Engineer: The site on this target, an ArsR family transcriptional regulator from Bacteroidota, mixes greasy leucines and valines with lysines, an arginine and polar loop backbone. How does an antibody Fv cover the hydrophobic parts while satisfying the polar groups beside them?

The target sequence is: MSNKLIFRKAKEMHFKIGGKQPQVQVGEIQTELSLSPEEMKYYLDSLKKLRLIKFDVDQPETIEITKVGLNTVI

The starting design is: VH: QVQLQESGPGLVKPSETLSLTCTVSGYSIISDHLWGWIRQPPGKGLEWIGSIQHDTLTFYNPSLKTRVTISVDTSKNQFSLKLSSVTAADTAVYYCARADVTTDFYYEINTLIFDIWGQGTMVTVSS VL: QSALTQPPSASGSPGQSVTISCTGTSSDVLGYNGVSWYQQHPGKAPKLMIYEVSKRPSGVPDRFSGSKSGNTASLTVSGLQAEDEADYYCSSGFNLNNNVFGGGTKLTVL

Here is the predicted structure of the unmutated complex.
């Protein structure tokens, strides 16, 4: 449930930001969905393993939606 | 050693719901892998039905998505398939399988690979 | 009608090589490095033989090899043995919602 909501919110933010490589703010998603830091980490790691999103650090401030992610409907 | 085993009724009446369960042994369903259902009508090829990650994130074949529900029971280490409004066209051997995503760093992922399969269970849709 | 087209049959004598093709109806479907191959003996579940075009899982003999050129992937079985008589399916996709199998090729060992 929550990883579906996170992904949909992240895609919404991606298209609102626009540009070549939109950087989606994790804190905004976390606040809007009222997720704990532990829940947020769990779900971001899940989406990254599916290659729907990408980030380089353990607790990212921003994420990017991948090309596969933009073409995937959940 | 990881094993998958399908279970459920072998006969389903038209218009009813086909319901199958896959029991996973030797590996936690709460893992990096996805869990999938594939079917094969008698004498025909393989058709991917859908896949689930843990108990929340599902991916369905567009041709079946309006009739398919895949779910997880983490306490039993099982995942399940429900296919509603069945017809004779849904008669097939049904397989459950463990899936992983491709790891090619040149391209972003675009498919699942099914590395461990159950033995399959025949489901016949008949009056 | 599968988006991946395979010949319905192929054959060879023991010791020979056989190549099975898998052609996408468009470049979107064949997936760039996502092509995999499955072997299925009668009455048995499929077994993964090749993934990511050319990689073999542990335990698969090196006489099974894969390649891709343009919109066509190929599985080559060299040193053909009686046990290789089976159905072979290619698989690919565009994203996690589009996983497709080819129609299958029945390989006969003469």

Analyst: All structures and outcomes here are model predictions, with no experimental check. Binder residues are marked HC or LC for heavy or light chain, and numbering is sequential along each chain. Initially, HC L34, Q53, L57 and F59 and LC L96 surround the target's helical L50. HC D32 forms a salt bridge with target K49, while LC N95 and N97 hydrogen-bond to the backbone of target N71 and V73.

Engineer: What does HC T58→S / LC L96→F do, in CDR-H2 and CDR-L3?

Analyst: The pair is predicted to be harmless, with no real gain, so the start remains the working design. The phenylalanine reaches beyond target L50 to L52, V68 and T72, while HC position 58 stays peripheral. Wider contact brings no net benefit, though either change could mask the other.

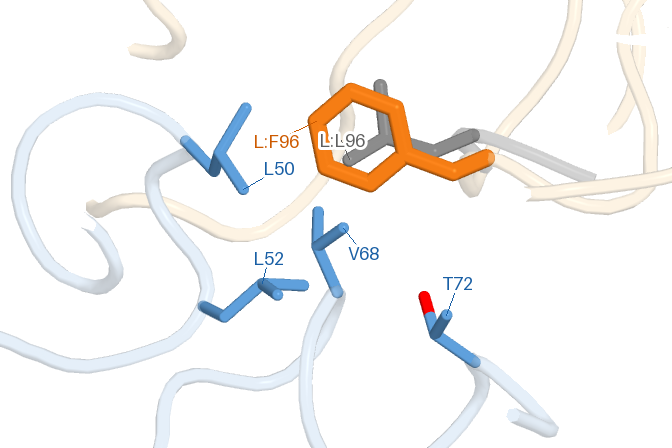
LC L96→F near target L50, L52, V68 and T72, with the old side chain gray, the new one orange and target residues blue. Throughout, dashed lines are the polar contacts of just the one model drawn; the text goes by what most predictions agree on, which may be fewer bonds.

Engineer: And HC N110→Q, in CDR-H3, with LC F94→Y?

Analyst: Computed binding goes down, and both are dropped. Beforehand, HC N110 grazes target V68 and LC F94 rests against target N71. The variant has no reliable placement, so neither its contacts nor the responsible change can be identified.

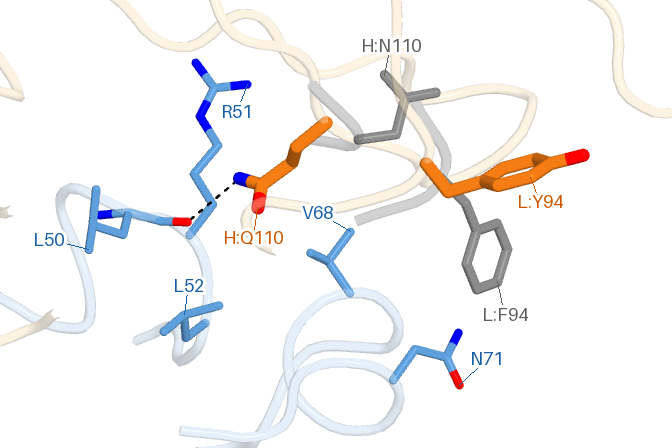
HC N110→Q / LC F94→Y near target L50, R51, L52, V68 and N71.

Engineer: What about HC F59→N, in CDR-H2?

Analyst: That is a predicted loss. The original ring lies across target L50, T72 and I74, and without it the binding geometry is uncertain. A small polar amide probably cannot cover that largely nonpolar surface, so phenylalanine stays.

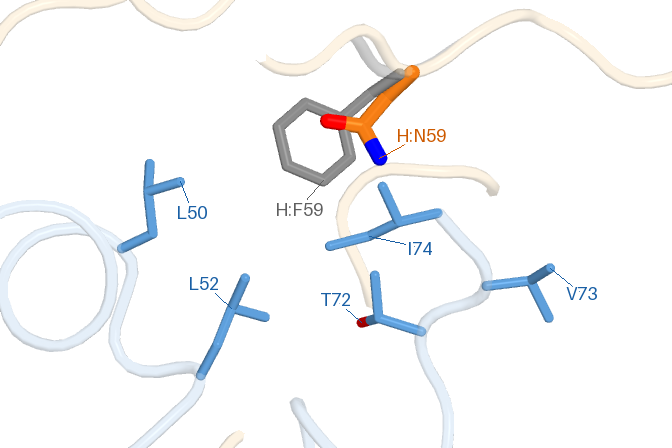
HC F59→N laid onto the earlier pose, with target L50, L52, T72, V73 and I74.

Engineer: How does LC L96→N fare?

Analyst: It is predicted to be harmful, and the model cannot settle on a pose. Asparagine is close to leucine in size, which suggests that the trouble is putting a polar group against target L50. Leucine is retained.

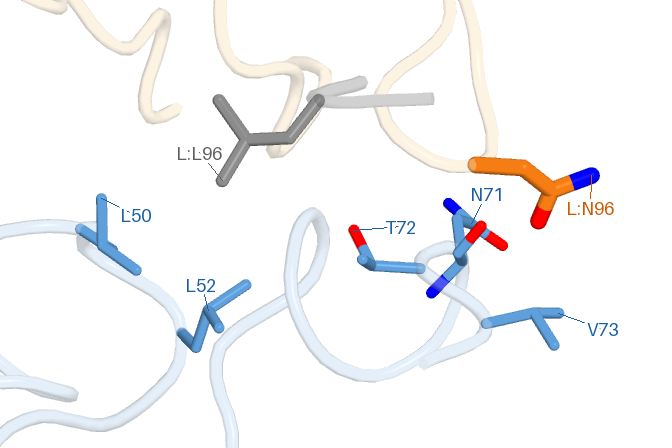
LC L96→N laid onto the earlier pose, with target L50, L52, N71, T72 and V73.

Engineer: What happens with HC L34→T, in CDR-H1?

Analyst: Computed binding falls, and the working design is unchanged. HC L34 also leans on target L50, and the shorter, more polar threonine may leave it less covered. That is an inference, since the variant's placement is unreliable.

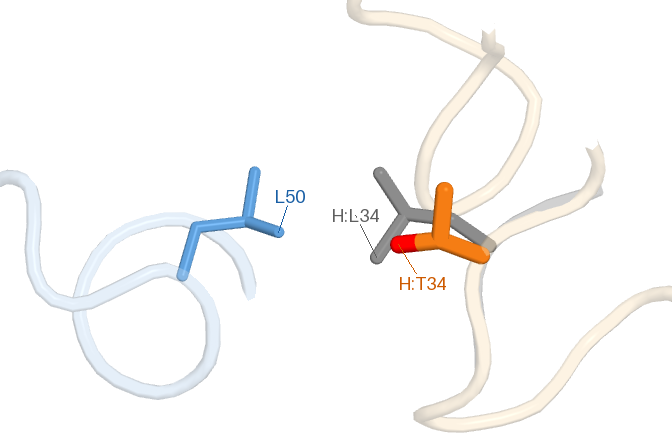
HC L34→T laid onto the earlier pose, with target L50.

Engineer: Take HC T102→Y / HC I109→D, both in CDR-H3.

Analyst: Predicted binding is about the same, so neither is kept. HC position 102 goes from skimming target R51 to hydrogen-bonding with it through the binder's backbone, which requires no tyrosine ring. HC position 109 only brushes target V68 either way, which may explain why a charge is tolerated.

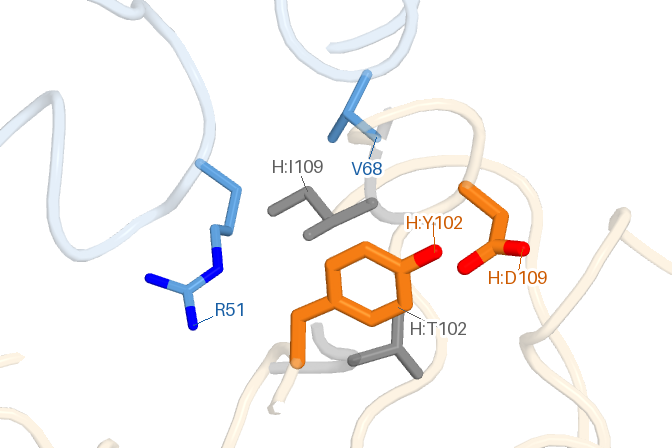
HC T102→Y / HC I109→D near target R51 and V68, with the old binder laid onto the new pose.

Engineer: What does HC Q53→F do in CDR-H2?

Analyst: It is predicted to be helpful, and enters the working design. Glutamine hydrogen-bonds to the side chain and backbone of target S46 and touches L50. Phenylalanine gives up those bonds and lies along target S46, K49 and L50. Water can often replace exposed hydrogen bonds, so covering the leucine and the lysine's hydrocarbon stem is plausibly worth more.

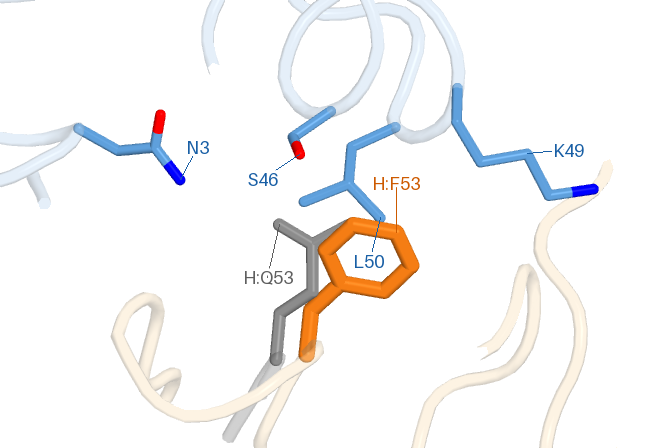
HC Q53→F near target N3, S46, K49 and L50.

Engineer: And HC L57→M, in the same loop?

Analyst: Computed binding goes up, and methionine is carried forward. Both side chains meet target N3, L50 and I74, so the contacts do not explain the gain. The flexible, unbranched chain may simply fit more comfortably.

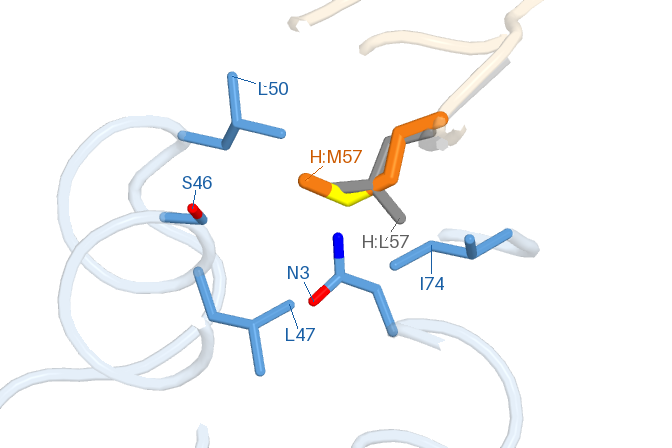
HC L57→M near target N3, S46, L47, L50 and I74.

Engineer: What about LC L96→F by itself on this working design?

Analyst: Here it is a predicted loss, so leucine stays. The ring adds target L52 and T72 to the L50 contact, and HC M57 picks up target S46, yet the extra bulk may fit poorly. The earlier neutral result includes HC T58→S and lacks the two CDR-H2 changes now present, so context could matter.

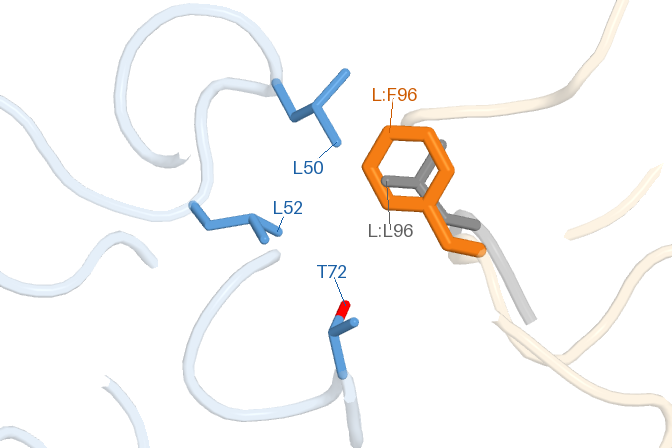
LC L96→F near target L50, L52 and T72.

Engineer: How does HC I109→Y / LC F94→L come out?

Analyst: The pair gives a predicted gain, and both join the working design. Each position only grazes target V68, before and after. Elsewhere, HC M57 meets target S46 and LC N97 settles against target V73. The benefit may be indirect, and neither change can claim it alone.

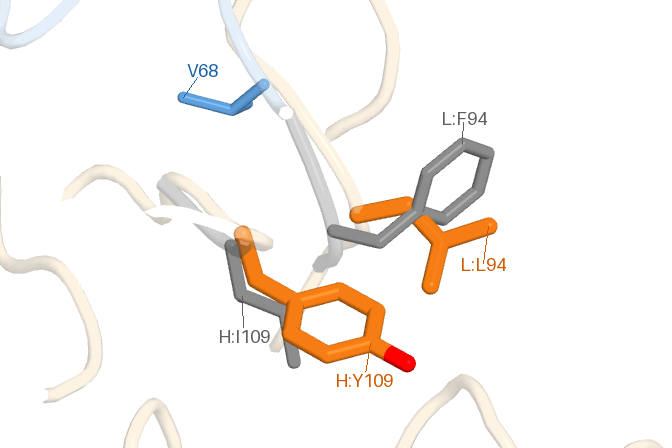
HC I109→Y / LC F94→L near target V68.

Engineer: What about HC D32→E, in CDR-H1, with LC L96→D?

Analyst: Computed binding drops sharply, and both are discarded. HC E32 keeps only a faint contact with target K49. LC D96 leaves target L50, and LC N97 loses its bond to the backbone of target V73. A charge in leucine's place is a plausible cause, given the asparagine result, but the two changes are not separated.

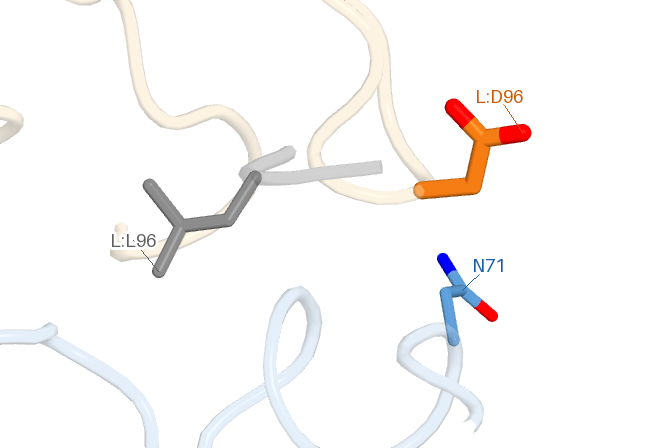
LC L96→D near target N71, with the old binder laid onto the new pose.

Engineer: And LC N95→Y, in CDR-L3?

Analyst: It is predicted to be harmful, so asparagine remains. Tyrosine trades the hydrogen bond to target N71's backbone for contact with V68 and N71. HC M57 also loses target S46, and LC N97 loses its packing against target V73. This stretch of loop seems better served by a small polar partner.

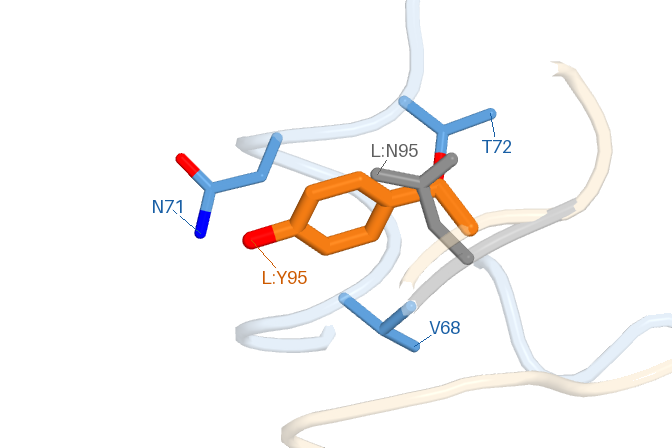
LC N95→Y near target V68, N71 and T72.

Engineer: What does LC L96→W do?

Analyst: It brings a large predicted loss and is not kept. Tryptophan touches target L50, L52 and T72 and hydrogen-bonds to L50's backbone. Meanwhile HC N110 loses its own bond to that backbone, HC T103 leaves target R51, and the salt bridge from HC E108 to target K67 breaks. The big ring seems to disturb CDR-H3, outweighing new contacts such as a salt bridge from HC D32 to target K49.

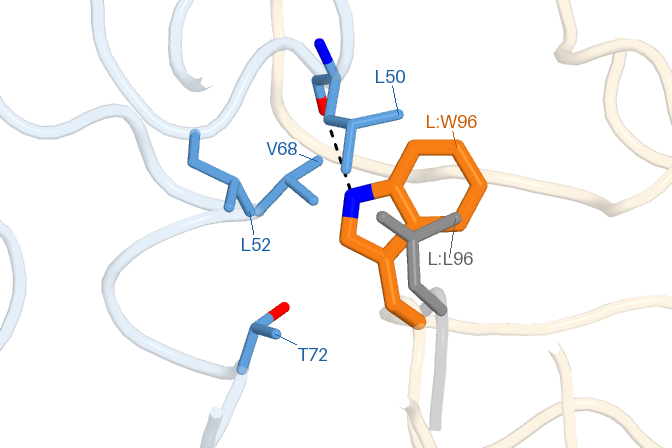
LC L96→W near target L50, L52, V68 and T72.

Engineer: How about LC L94→Y?

Analyst: The change is predicted to be harmless but no improvement, so leucine stays. Where leucine skims target V68, tyrosine touches and hydrogen-bonds to target N71. HC V101 gains target L50 while HC M57 loses target S46, and these shifts may cancel.

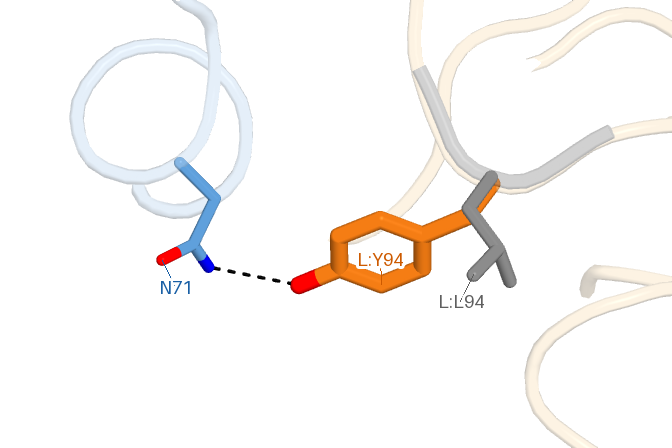
LC L94→Y near target N71.

Engineer: And HC E108→D, in CDR-H3?

Analyst: Computed binding holds level, and glutamate is retained. The shorter aspartate no longer packs against target K67 but preserves the salt bridge, suggesting that charge matters more than reach here.

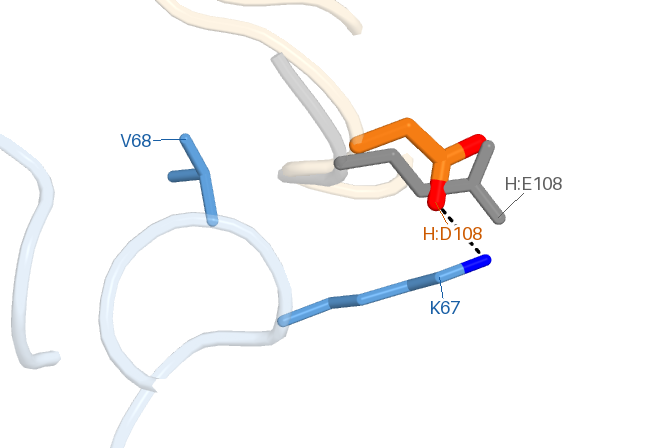
HC E108→D near target K67 and V68.

Engineer: What comes of HC Y107→W / HC N110→Q, in the same loop?

Analyst: Together they are predicted to be helpful, and both are adopted. Like tyrosine, tryptophan lies against target R51, K54 and T66, keeping the backbone-to-backbone bond with V68 but losing the one with K67. Glutamine preserves asparagine's bond to target L50's backbone and its contact with V68. HC D32 regains its salt bridge to target K49, while HC L34 loses target L50 and HC H54 loses its bond to target Y42. A broader ring may cover the long basic side chains better, but neither change is tested alone, and HC N110→Q also appears in an earlier losing pair.

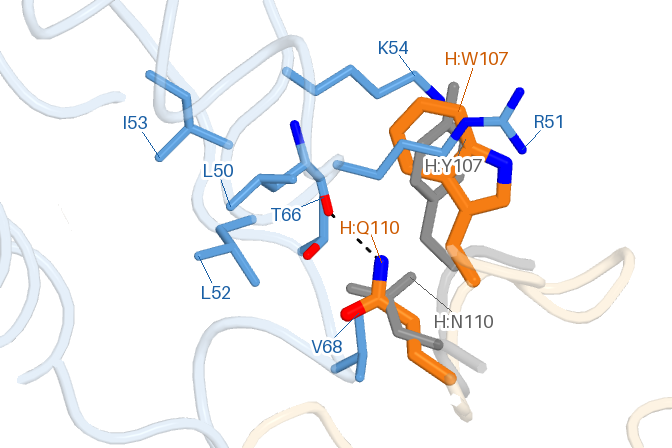
HC Y107→W / HC N110→Q near target L50, R51, L52, I53, K54, T66 and V68.

Engineer: Which design is best overall?

Analyst: This latest one, with a confidently modelled interface and a large predicted gain over the start. It carries HC Q53→F / HC L57→M / HC Y107→W / HC I109→Y / HC N110→Q / LC F94→L.

Its sequence is: VH: QVQLQESGPGLVKPSETLSLTCTVSGYSIISDHLWGWIRQPPGKGLEWIGSIFHDTMTFYNPSLKTRVTISVDTSKNQFSLKLSSVTAADTAVYYCARADVTTDFYWEYQTLIFDIWGQGTMVTVSS VL: QSALTQPPSASGSPGQSVTISCTGTSSDVLGYNGVSWYQQHPGKAPKLMIYEVSKRPSGVPDRFSGSKSGNTASLTVSGLQAEDEADYYCSSGLNLNNNVFGGGTKLTVL

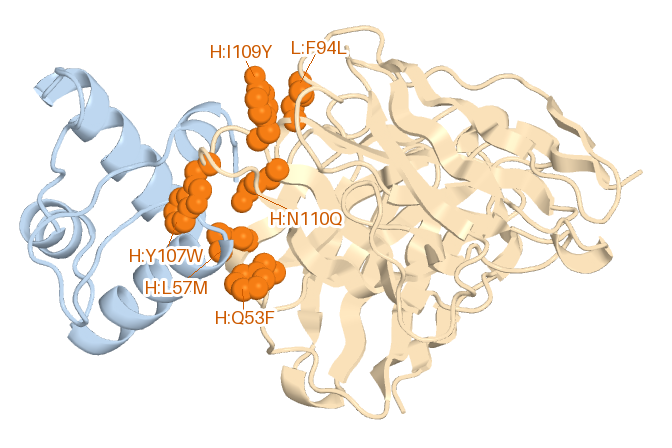
The final complex, with the target pale blue, the binder pale orange and side chains that differ from the start as orange spheres.

Engineer: So what does this target want from a binder?

Analyst: The predictions favor a fitted hydrophobic cover over target L50 and I74: aromatic rings at HC 53 and 59, methionine at HC 57 and leucine at LC 96. Around it, they favor acids at HC 32 and 108 facing target K49 and K67, an aromatic at HC 107 against target R51 and K54, and amides at HC 110, LC 95 and LC 97 bonding to the target's backbone. HC 109 and LC 94 sit at the margin and appear more tolerant.

They disfavor asparagine at HC 59, threonine at HC 34, tyrosine at LC 95, and polar or bulky replacements at LC 96. Extra contacts alone do not reliably raise computed binding, especially when a side chain gains them at the expense of its neighbors.